# Designing a minibinder for a Mesonia lipocalin

The binder covers a surface made mostly of β-strands and their neighbouring loops, where greasy and aromatic side chains lie among polar ones. The target is a lipocalin family protein from Mesonia, and the binder is 65 residues long. All structures and binding effects here are computed, and none has been measured.

Target sequence: MNKNNSIRHFSFCILLFFYGAILYAQKLNSKDLIGQWYVEGTLMGDLDDHWLLPHNQSNSNCGQDFNEFLEEGKGKEVRFDLKCKPKKKAFSWQLNQNQLTLTRGAKTKEFEIERFENKQLILSHKIKPKSPHKQYFVYSIKESP

Starting binder: MAKYRRLFPIGLVYSIGNVKVYRAKDSNGQEMYLVQLKNEDYIFNMPALSYDEAVKEAKELSELQ

In silico complex, binder last:
Amino acid sequence: MNKNNSIRHFSFCILLFFYGAILYAQKLNSKDLIGQWYVEGTLMGDLDDHWLLPHNQSNSNCGQDFNEFLEEGKGKEVRFDLKCKPKKKAFSWQLNQNQLTLTRGAKTKEFEIERFENKQLILSHKIKPKSPHKQYFVYSIKESP
Amino acid sequence: MAKYRRLFPIGLVYSIGNVKVYRAKDSNGQEMYLVQLKNEDYIFNMPALSYDEAVKEAKELSELQ
């Protein structure tokens, strides 16, 4: 007959330790994406290259274009028209570890989160499934009022 | 927050298929080139430090289409 109490106690402690290790290894939570993310531009080359191609603002007189991540996987792309009125395009999003999936209408795009620190978010996207080339998109968060 | 030098395109100097090469200057005044592939789904940008390098990259990108 197996020694159930000793096995259960030992296995329970191992599982608790394993859960703790998993929690410490998890670096990104969906709540961390909630907020307004200004569109800064795209990187030229990879993360180690020194150049950013700045985002062409929809109307630089009205402020900076941004994307808003909301609760329950909702989001909005916010751009400004000639009269400084915000035009909003809804999207949905799902985060699985470092993979961020964005859906707008019938189109779904998958991104990897390459950097998420110091109020900066960098996403990457493969040009084609087998290409080694990636696009890198840079965003910065606005501090909440 | 990590800082990157900003790149400012000046003018188109070469094109092949869906790929365009712009002469550019960065925020430190360094002259360079922007190699841009544009199609219906995305815009892909690559840097080059010389015109010949930019044209080589542009031709390689156009062949991947």
């Amino acid at each position: 007959m197996n020694k159930n109490n000793s096995i259960r106690h030992f296995s329970f402690c191992i599982l608790l330790f394993f859960y703790g290790a998993i929690l410490y290894a998890q670096k990104l939570n969906s709540k961390d994406l909630i907020g307004q993310w200004y569109v800064e531009g795209t990187l030229m080359g990879d993360l180690d290259d020194h150049w950013l191609l700045p985002h062409n603002q929809s109307n630089s007189n009205c402020g900076q274009d941004f994307n808003e991540f909301l609760e329950e996987g909702k989001g909005k792309e916010v751009r400004f028209d000639l009269k400084c009125k915000p035009k909003k395009k809804a999207f949905s999003w799902q985060l699985n570890q470092n993979q961020l999936t964005l859906t707008r209408g019938a189109k779904t795009k998958e991104f990897e989160i390459e950097r998420f620190e110091n109020k900066q978010l960098i996403l990457s996207h493969k040009i084609k499934p087998k290409s080694p080339h990636k696009q890198y998109f840079v965003y910065s968060i606005k501090e909440s009022p | 927050m990590a800082k990157y030098r900003r790149l400012f395109p000046i003018g188109l100097v070469y094109s092949i298929g869906n790929v365009k090469v712009y002469r550019a200057k960065d925020s430190n005044g360094q002259e360079m080139y922007l190699v841009q592939l544009k199609n219906e789904d995305y815009i892909f940008n690559m840097p080059a430090l010389s015109y010949d390098e930019a044209v080589k990259e542009a031709k390689e990108l156009s062949e991947l289409q």

Each design makes several swaps in the parent sequence, the best binder so far, and is compared with it. Swaps always refer to the binder.

## The binder's sheet and its flanks

How do M32Q, L34F, I43L and F44A change predicted affinity for the target? They probably lower it. Binder Phe34 and Leu43 both rest on target Met44 and Leu53, but Ala44 lacks the ring that reached target Ile127 and His133. Hydrogen bonds to target Gln135 and Trp51 also vanish, and the losses seem to outweigh the added packing.

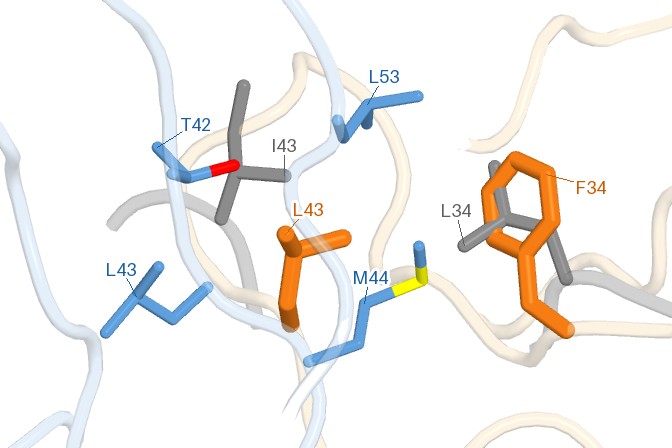
I43L and L34F near target Met44 and Leu53, with the old binder laid onto the new pose; old side chains are gray, new ones orange and target residues blue. These views use one predicted model apiece and draw its polar contacts as dashes; only those that persist from model to model count as bonds in the text.

Are M1I, R5D, L34V and Y42N expected to increase affinity? No, a decrease is expected. Binder Asp5 keeps backbone bonding but stops packing against target Trp51, and the shorter Val34 no longer reaches target Leu53. New hydrogen bonds from binder Asn42 apparently cannot make up for the thinner nonpolar contact.

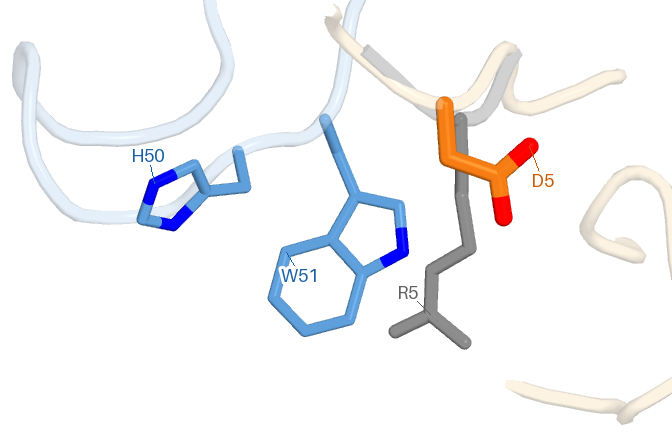
R5D beside target His50 and Trp51.

Would P9F, I43S, F44Q and M46W be a predicted gain or loss for binding? A large loss. The binder cannot be placed reliably on the target, so any explanation is tentative. Replacing two greasy residues of its fourth strand with polar ones, while adding bulky rings elsewhere, may spoil the fit.

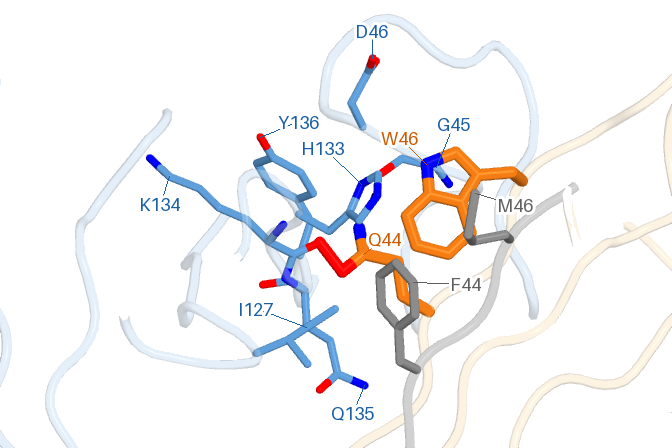
F44Q and M46W with target Gly45, Ile127, His133 and Gln135.

Is the variant with Y42L, F44Y, N45Y and Q65V predicted to strengthen or weaken binding? It is predicted to strengthen it, and becomes the parent sequence. Binder Tyr44 keeps the old ring's contacts, extends to target Lys134 and Gln135, and hydrogen-bonds to target His133. Binder Tyr45 trades a hydrogen bond to target Thr42 for packing there, still covers target Met44 and Leu53, and bonds through its backbone to target Gln135. Broad rings with polar tips plausibly suit this mixed surface, though no swap is tested alone.

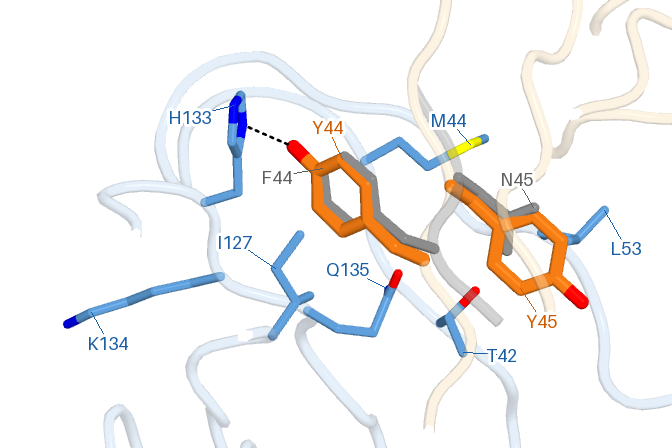
F44Y and N45Y among target Thr42, Met44, Leu53, Ile127, His133 and Gln135.

## The N-terminal loop and the fourth strand

What do K3I, R5Q, M32Q and P47T do to modelled affinity? They probably reduce it. Losing binder Lys3 removes a like charge near target Arg115, but Gln5 gives up a salt bridge to target Asp49 and Thr47 leaves target Trp51. The binder shifts, and its Leu7 and Pro9 come away from target Met44 and Leu53, which may be the greater cost.

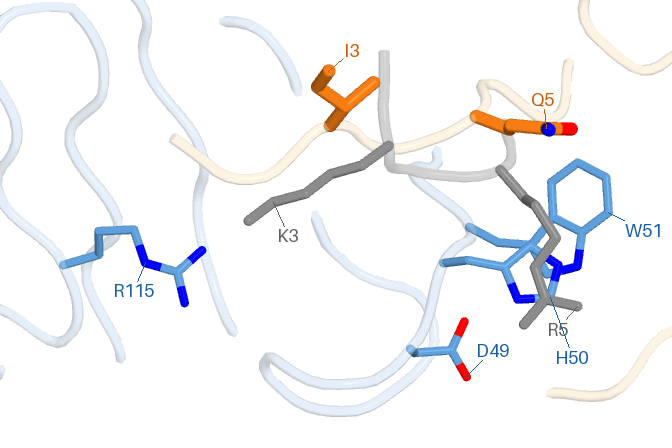
R5Q and K3I with target Asp49, His50, Trp51 and Arg115.

Should M1N, Y22F and E31D be expected to raise affinity? No, little change is expected, and the parent sequence stays. Binder positions 22 and 31 have no lasting hold on the target either way. Binder Met1's packing on target Glu40, Gln120 and Val138 disappears, as does Arg5's salt bridge, suggesting that neither matters much.

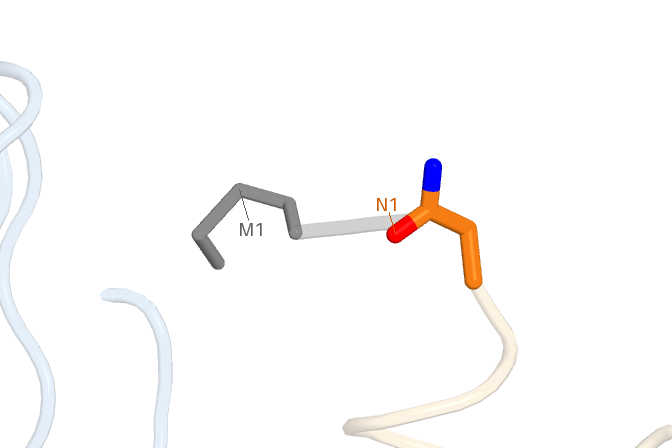
M1N, with the old binder laid onto the new pose and no target residue near enough to draw.

Would R6S, Y45P and P47S be a gain or a loss for predicted binding? A heavy loss. Binder Pro45 touches the same nonpolar patch as the tyrosine, but offers less surface and loses the backbone bond to target Gln135. Proline also fits poorly in most strands. Binder Ser47 lets go of target Trp51, which may add to the damage.

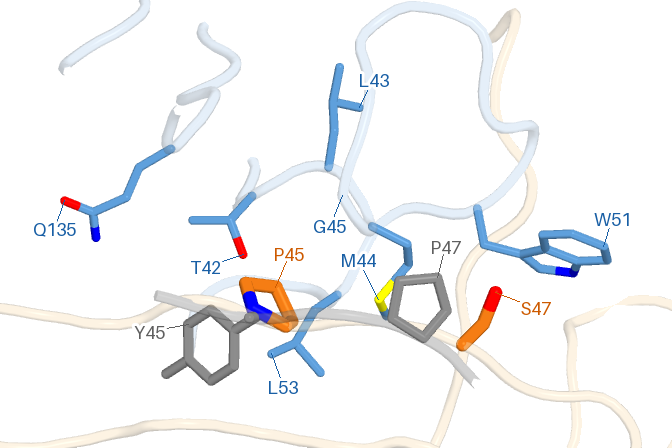
Y45P and P47S near target Thr42, Met44, Trp51, Leu53 and Gln135.

## Around the target's tryptophan

Are D26L, M46Q and P47G predicted to strengthen or weaken binding? The prediction is weaker binding. Binder Leu26 still lies against target Trp51 but cannot hydrogen-bond to it as aspartate does. Binder Gly47, with no side chain, loses that ring and only grazes target Met44, likely leaving this corner underfilled.

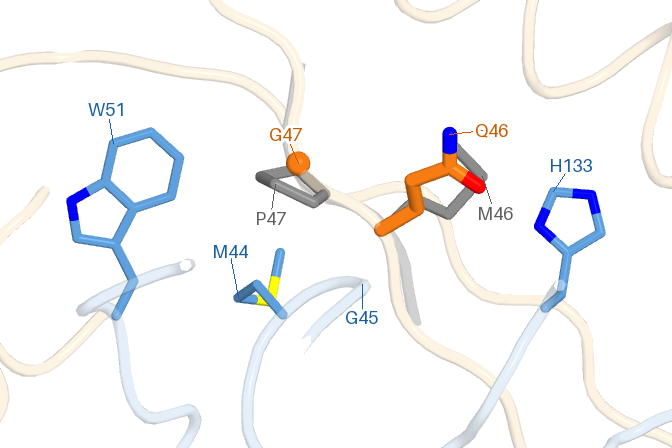
P47G and M46Q near target Met44, Gly45, Trp51 and His133.

How do M1N, I43T, M46E and P47A affect computed affinity? They probably raise it, and all four pass into the parent sequence. Binder Ala47 holds both target Met44 and Trp51, as proline does, while the other three new residues only brush the target. Binder Leu7 gains target Leu53 and Leu61 gains target His133, although Tyr44 loses its hydrogen bond. A slightly better seating may explain the gain.

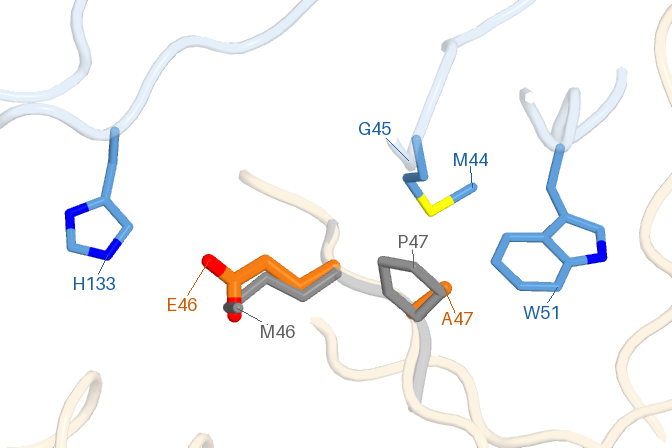
P47A and M46E near target Met44, Gly45, Trp51 and His133.

Is affinity expected to increase with E46D, A47I, L49G and L61R? No, a steep decrease is expected. Binder Ile47 keeps alanine's partners, but Gly49 abandons target Trp51, and Arg61 only skims target His133, where leucine packs. Removing two leucines from the target's rings is a plausible cause.

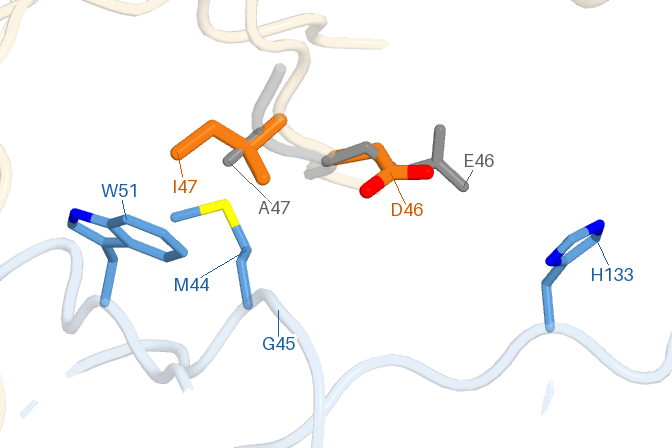
A47I and E46D near target Met44, Gly45, Trp51 and His133.

Would R6S, A47R and L49R count as a modelled gain or loss for binding? A large loss. Binder Arg47 forms a salt bridge with target Asp49, but Arg49 fails to replace leucine against target Trp51. Binder Tyr4 also loses target Leu52 and Gln120. The new charge pair seems a poor exchange for that packing.

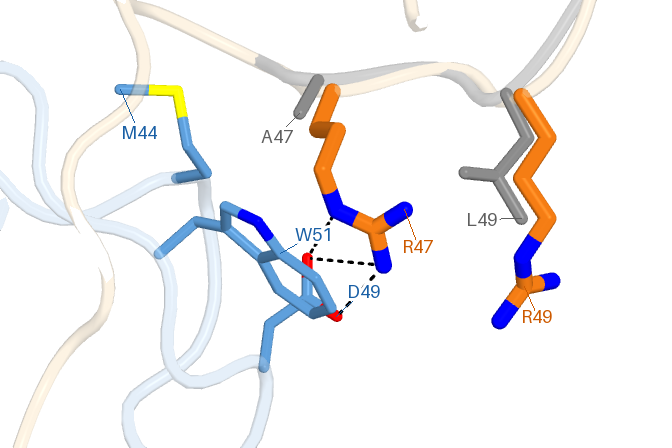
A47R and L49R with target Met44, Asp49 and Trp51.

## The tyrosine sites and the rim

Is the design with Y4F, E46R, E57M and L64I predicted to bind more strongly or more weakly? More weakly, by prediction. Binder Phe4 stays against target Leu43, His50 and Leu52, but has no hydroxyl to bond with target Gln120. Binder Ile64 loses a backbone bond to target Lys128, and Tyr45 loses target Thr42 and Gln135, so the cost may be spread out.

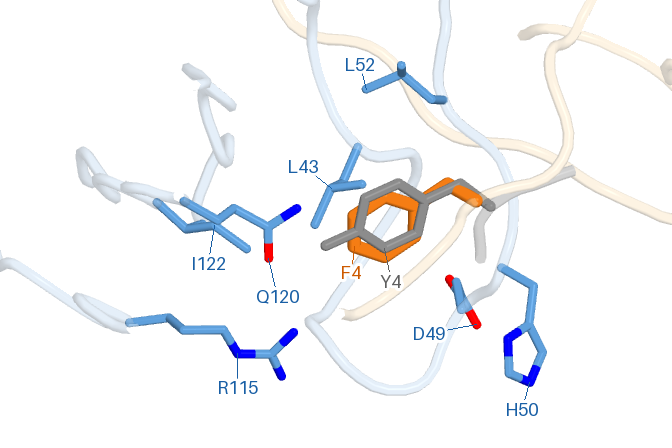
Y4F among target Leu43, His50, Leu52, Gln120 and Ile122.

How do A2H, R5L, D26F and Y45L change predicted affinity? They probably lower it sharply. No trustworthy binding arrangement emerges, so the new contacts are unknown. The swaps remove binder Asp26's hydrogen-bonding group and Tyr45's ring together, possibly loosening two footholds at once.

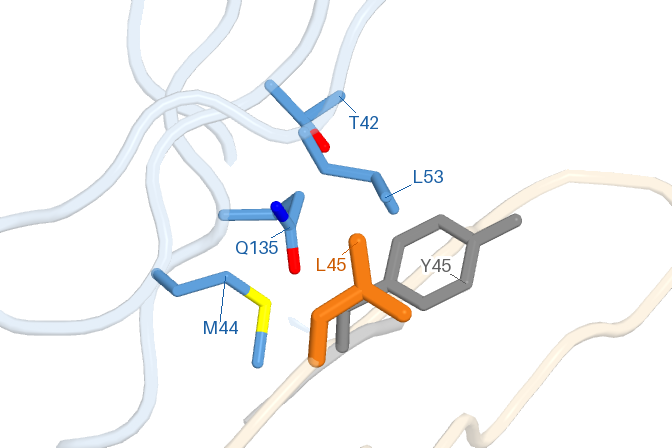
Y45L with target Thr42, Met44, Leu53 and Gln135.

Are G11P, N39Y and E60F expected to improve affinity? No, a large drop is expected. Binder Tyr39 newly reaches target Ile127 and Lys128, and Phe60 reaches target His133. Meanwhile binder Leu42 loses target Ile127, and Tyr44 loses target His133 and Lys134. The new rings may displace better contacts, and Pro11 may distort the binder's first strand.

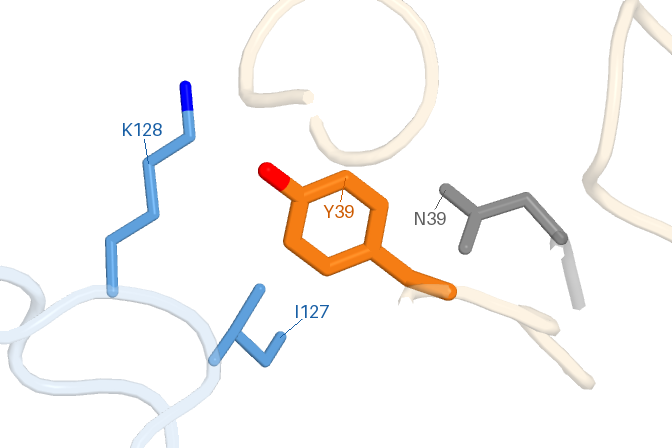
N39Y beside target Ile127 and Lys128.

Would P9E, L34D, Y44F and E46R be a gain or a loss for computed binding? A substantial loss. Binder Glu9 and Asp34 bring charges to the greasy patch of target Met44 and Leu53, where shedding water is likely to be costly. Binder Phe44 also gives up target Lys134 and Gln135, and a hydrogen bond from Arg46 to target His133 does not rescue the design.

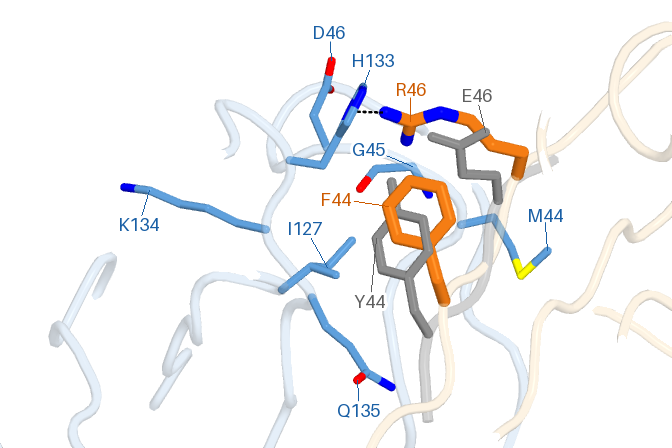
Y44F and E46R near target Gly45, Ile127, His133, Lys134 and Gln135.

Are K3P, R5N and R6L predicted to strengthen or weaken binding? They are predicted to strengthen it, and join the parent sequence. Binder Leu6 packs against target Leu52 as well as Pro54, a nonpolar pair that should suit it better than arginine. Binder Asn5 drops the salt bridge but keeps target Trp51 and the backbone pairing with target Leu52. Binder Pro3 stays off the target and may stiffen the loop.

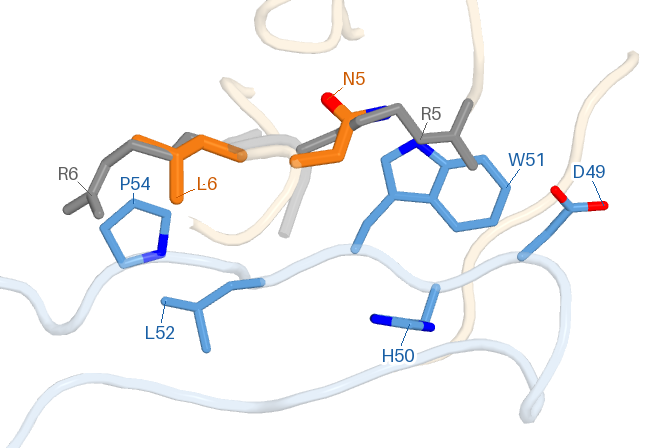
R5N and R6L along target Asp49, His50, Trp51, Leu52 and Pro54.

What do Y4S, L61N and V65D do to predicted affinity? They probably cut it severely. Binder Ser4 loses all of tyrosine's contacts, with target Leu43, His50, Leu52, Gln120 and Val138, and Asn61 leaves target His133. The binder shifts and its Tyr45 loses target Thr42 and Gln135, suggesting that the two ends help hold the middle in place.

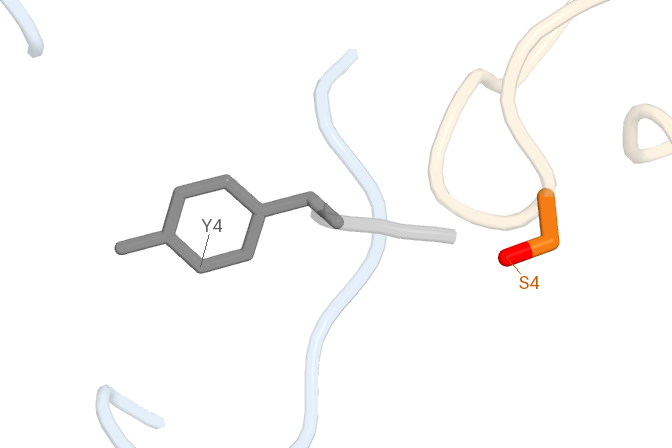
Y4S, with the old binder laid onto the new pose and no target residue near enough to draw.

## The whole interface

The best design overall is the one that adds K3P, R5N and R6L. It is predicted to bind far better than the starting binder, with a confidently modelled interface.

Final binder: NAPYNLLFPIGLVYSIGNVKVYRAKDSNGQEMYLVQLKNEDLTYYEAALSYDEAVKEAKELSELV

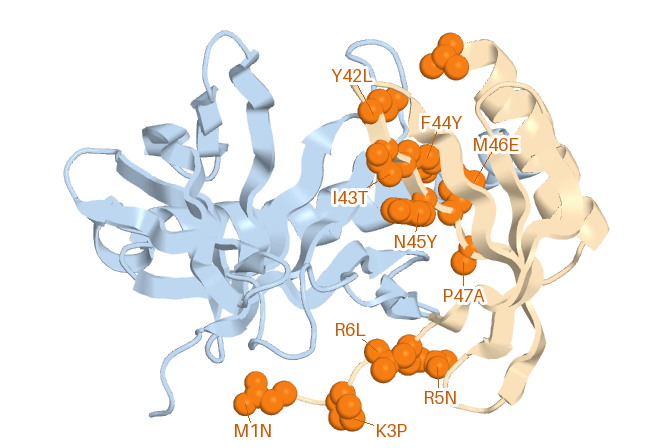
The final complex, with the target pale blue, the binder pale orange and side chains that differ from the start as orange spheres.

Because swaps come in groups, preferences at single positions are inferences. The predictions favor nonpolar cover for target Met44 and Leu53, supplied by binder Leu7, Pro9, Leu34 and Tyr45. Around target Trp51, they favor a small nonpolar residue such as alanine at binder position 47, leucine at 49 and a hydrogen-bonding aspartate at 26.

On one flank, they favor binder Tyr4 against target Leu43, His50 and Leu52, with its hydroxyl available to target Gln120. Next come backbone pairing from binder positions 5 and 7 to target Leu52, and leucine at 6. On the other flank, they favor binder Leu42, Tyr44 and Leu61 over target Ile127 and His133. Binder position 1 appears tolerant, and the salt bridge from position 5 dispensable.

The modelling argues against shrinking the three interface tyrosines, putting charges on the greasy centre, introducing proline within strands, and adding rim contacts at the expense of established packing.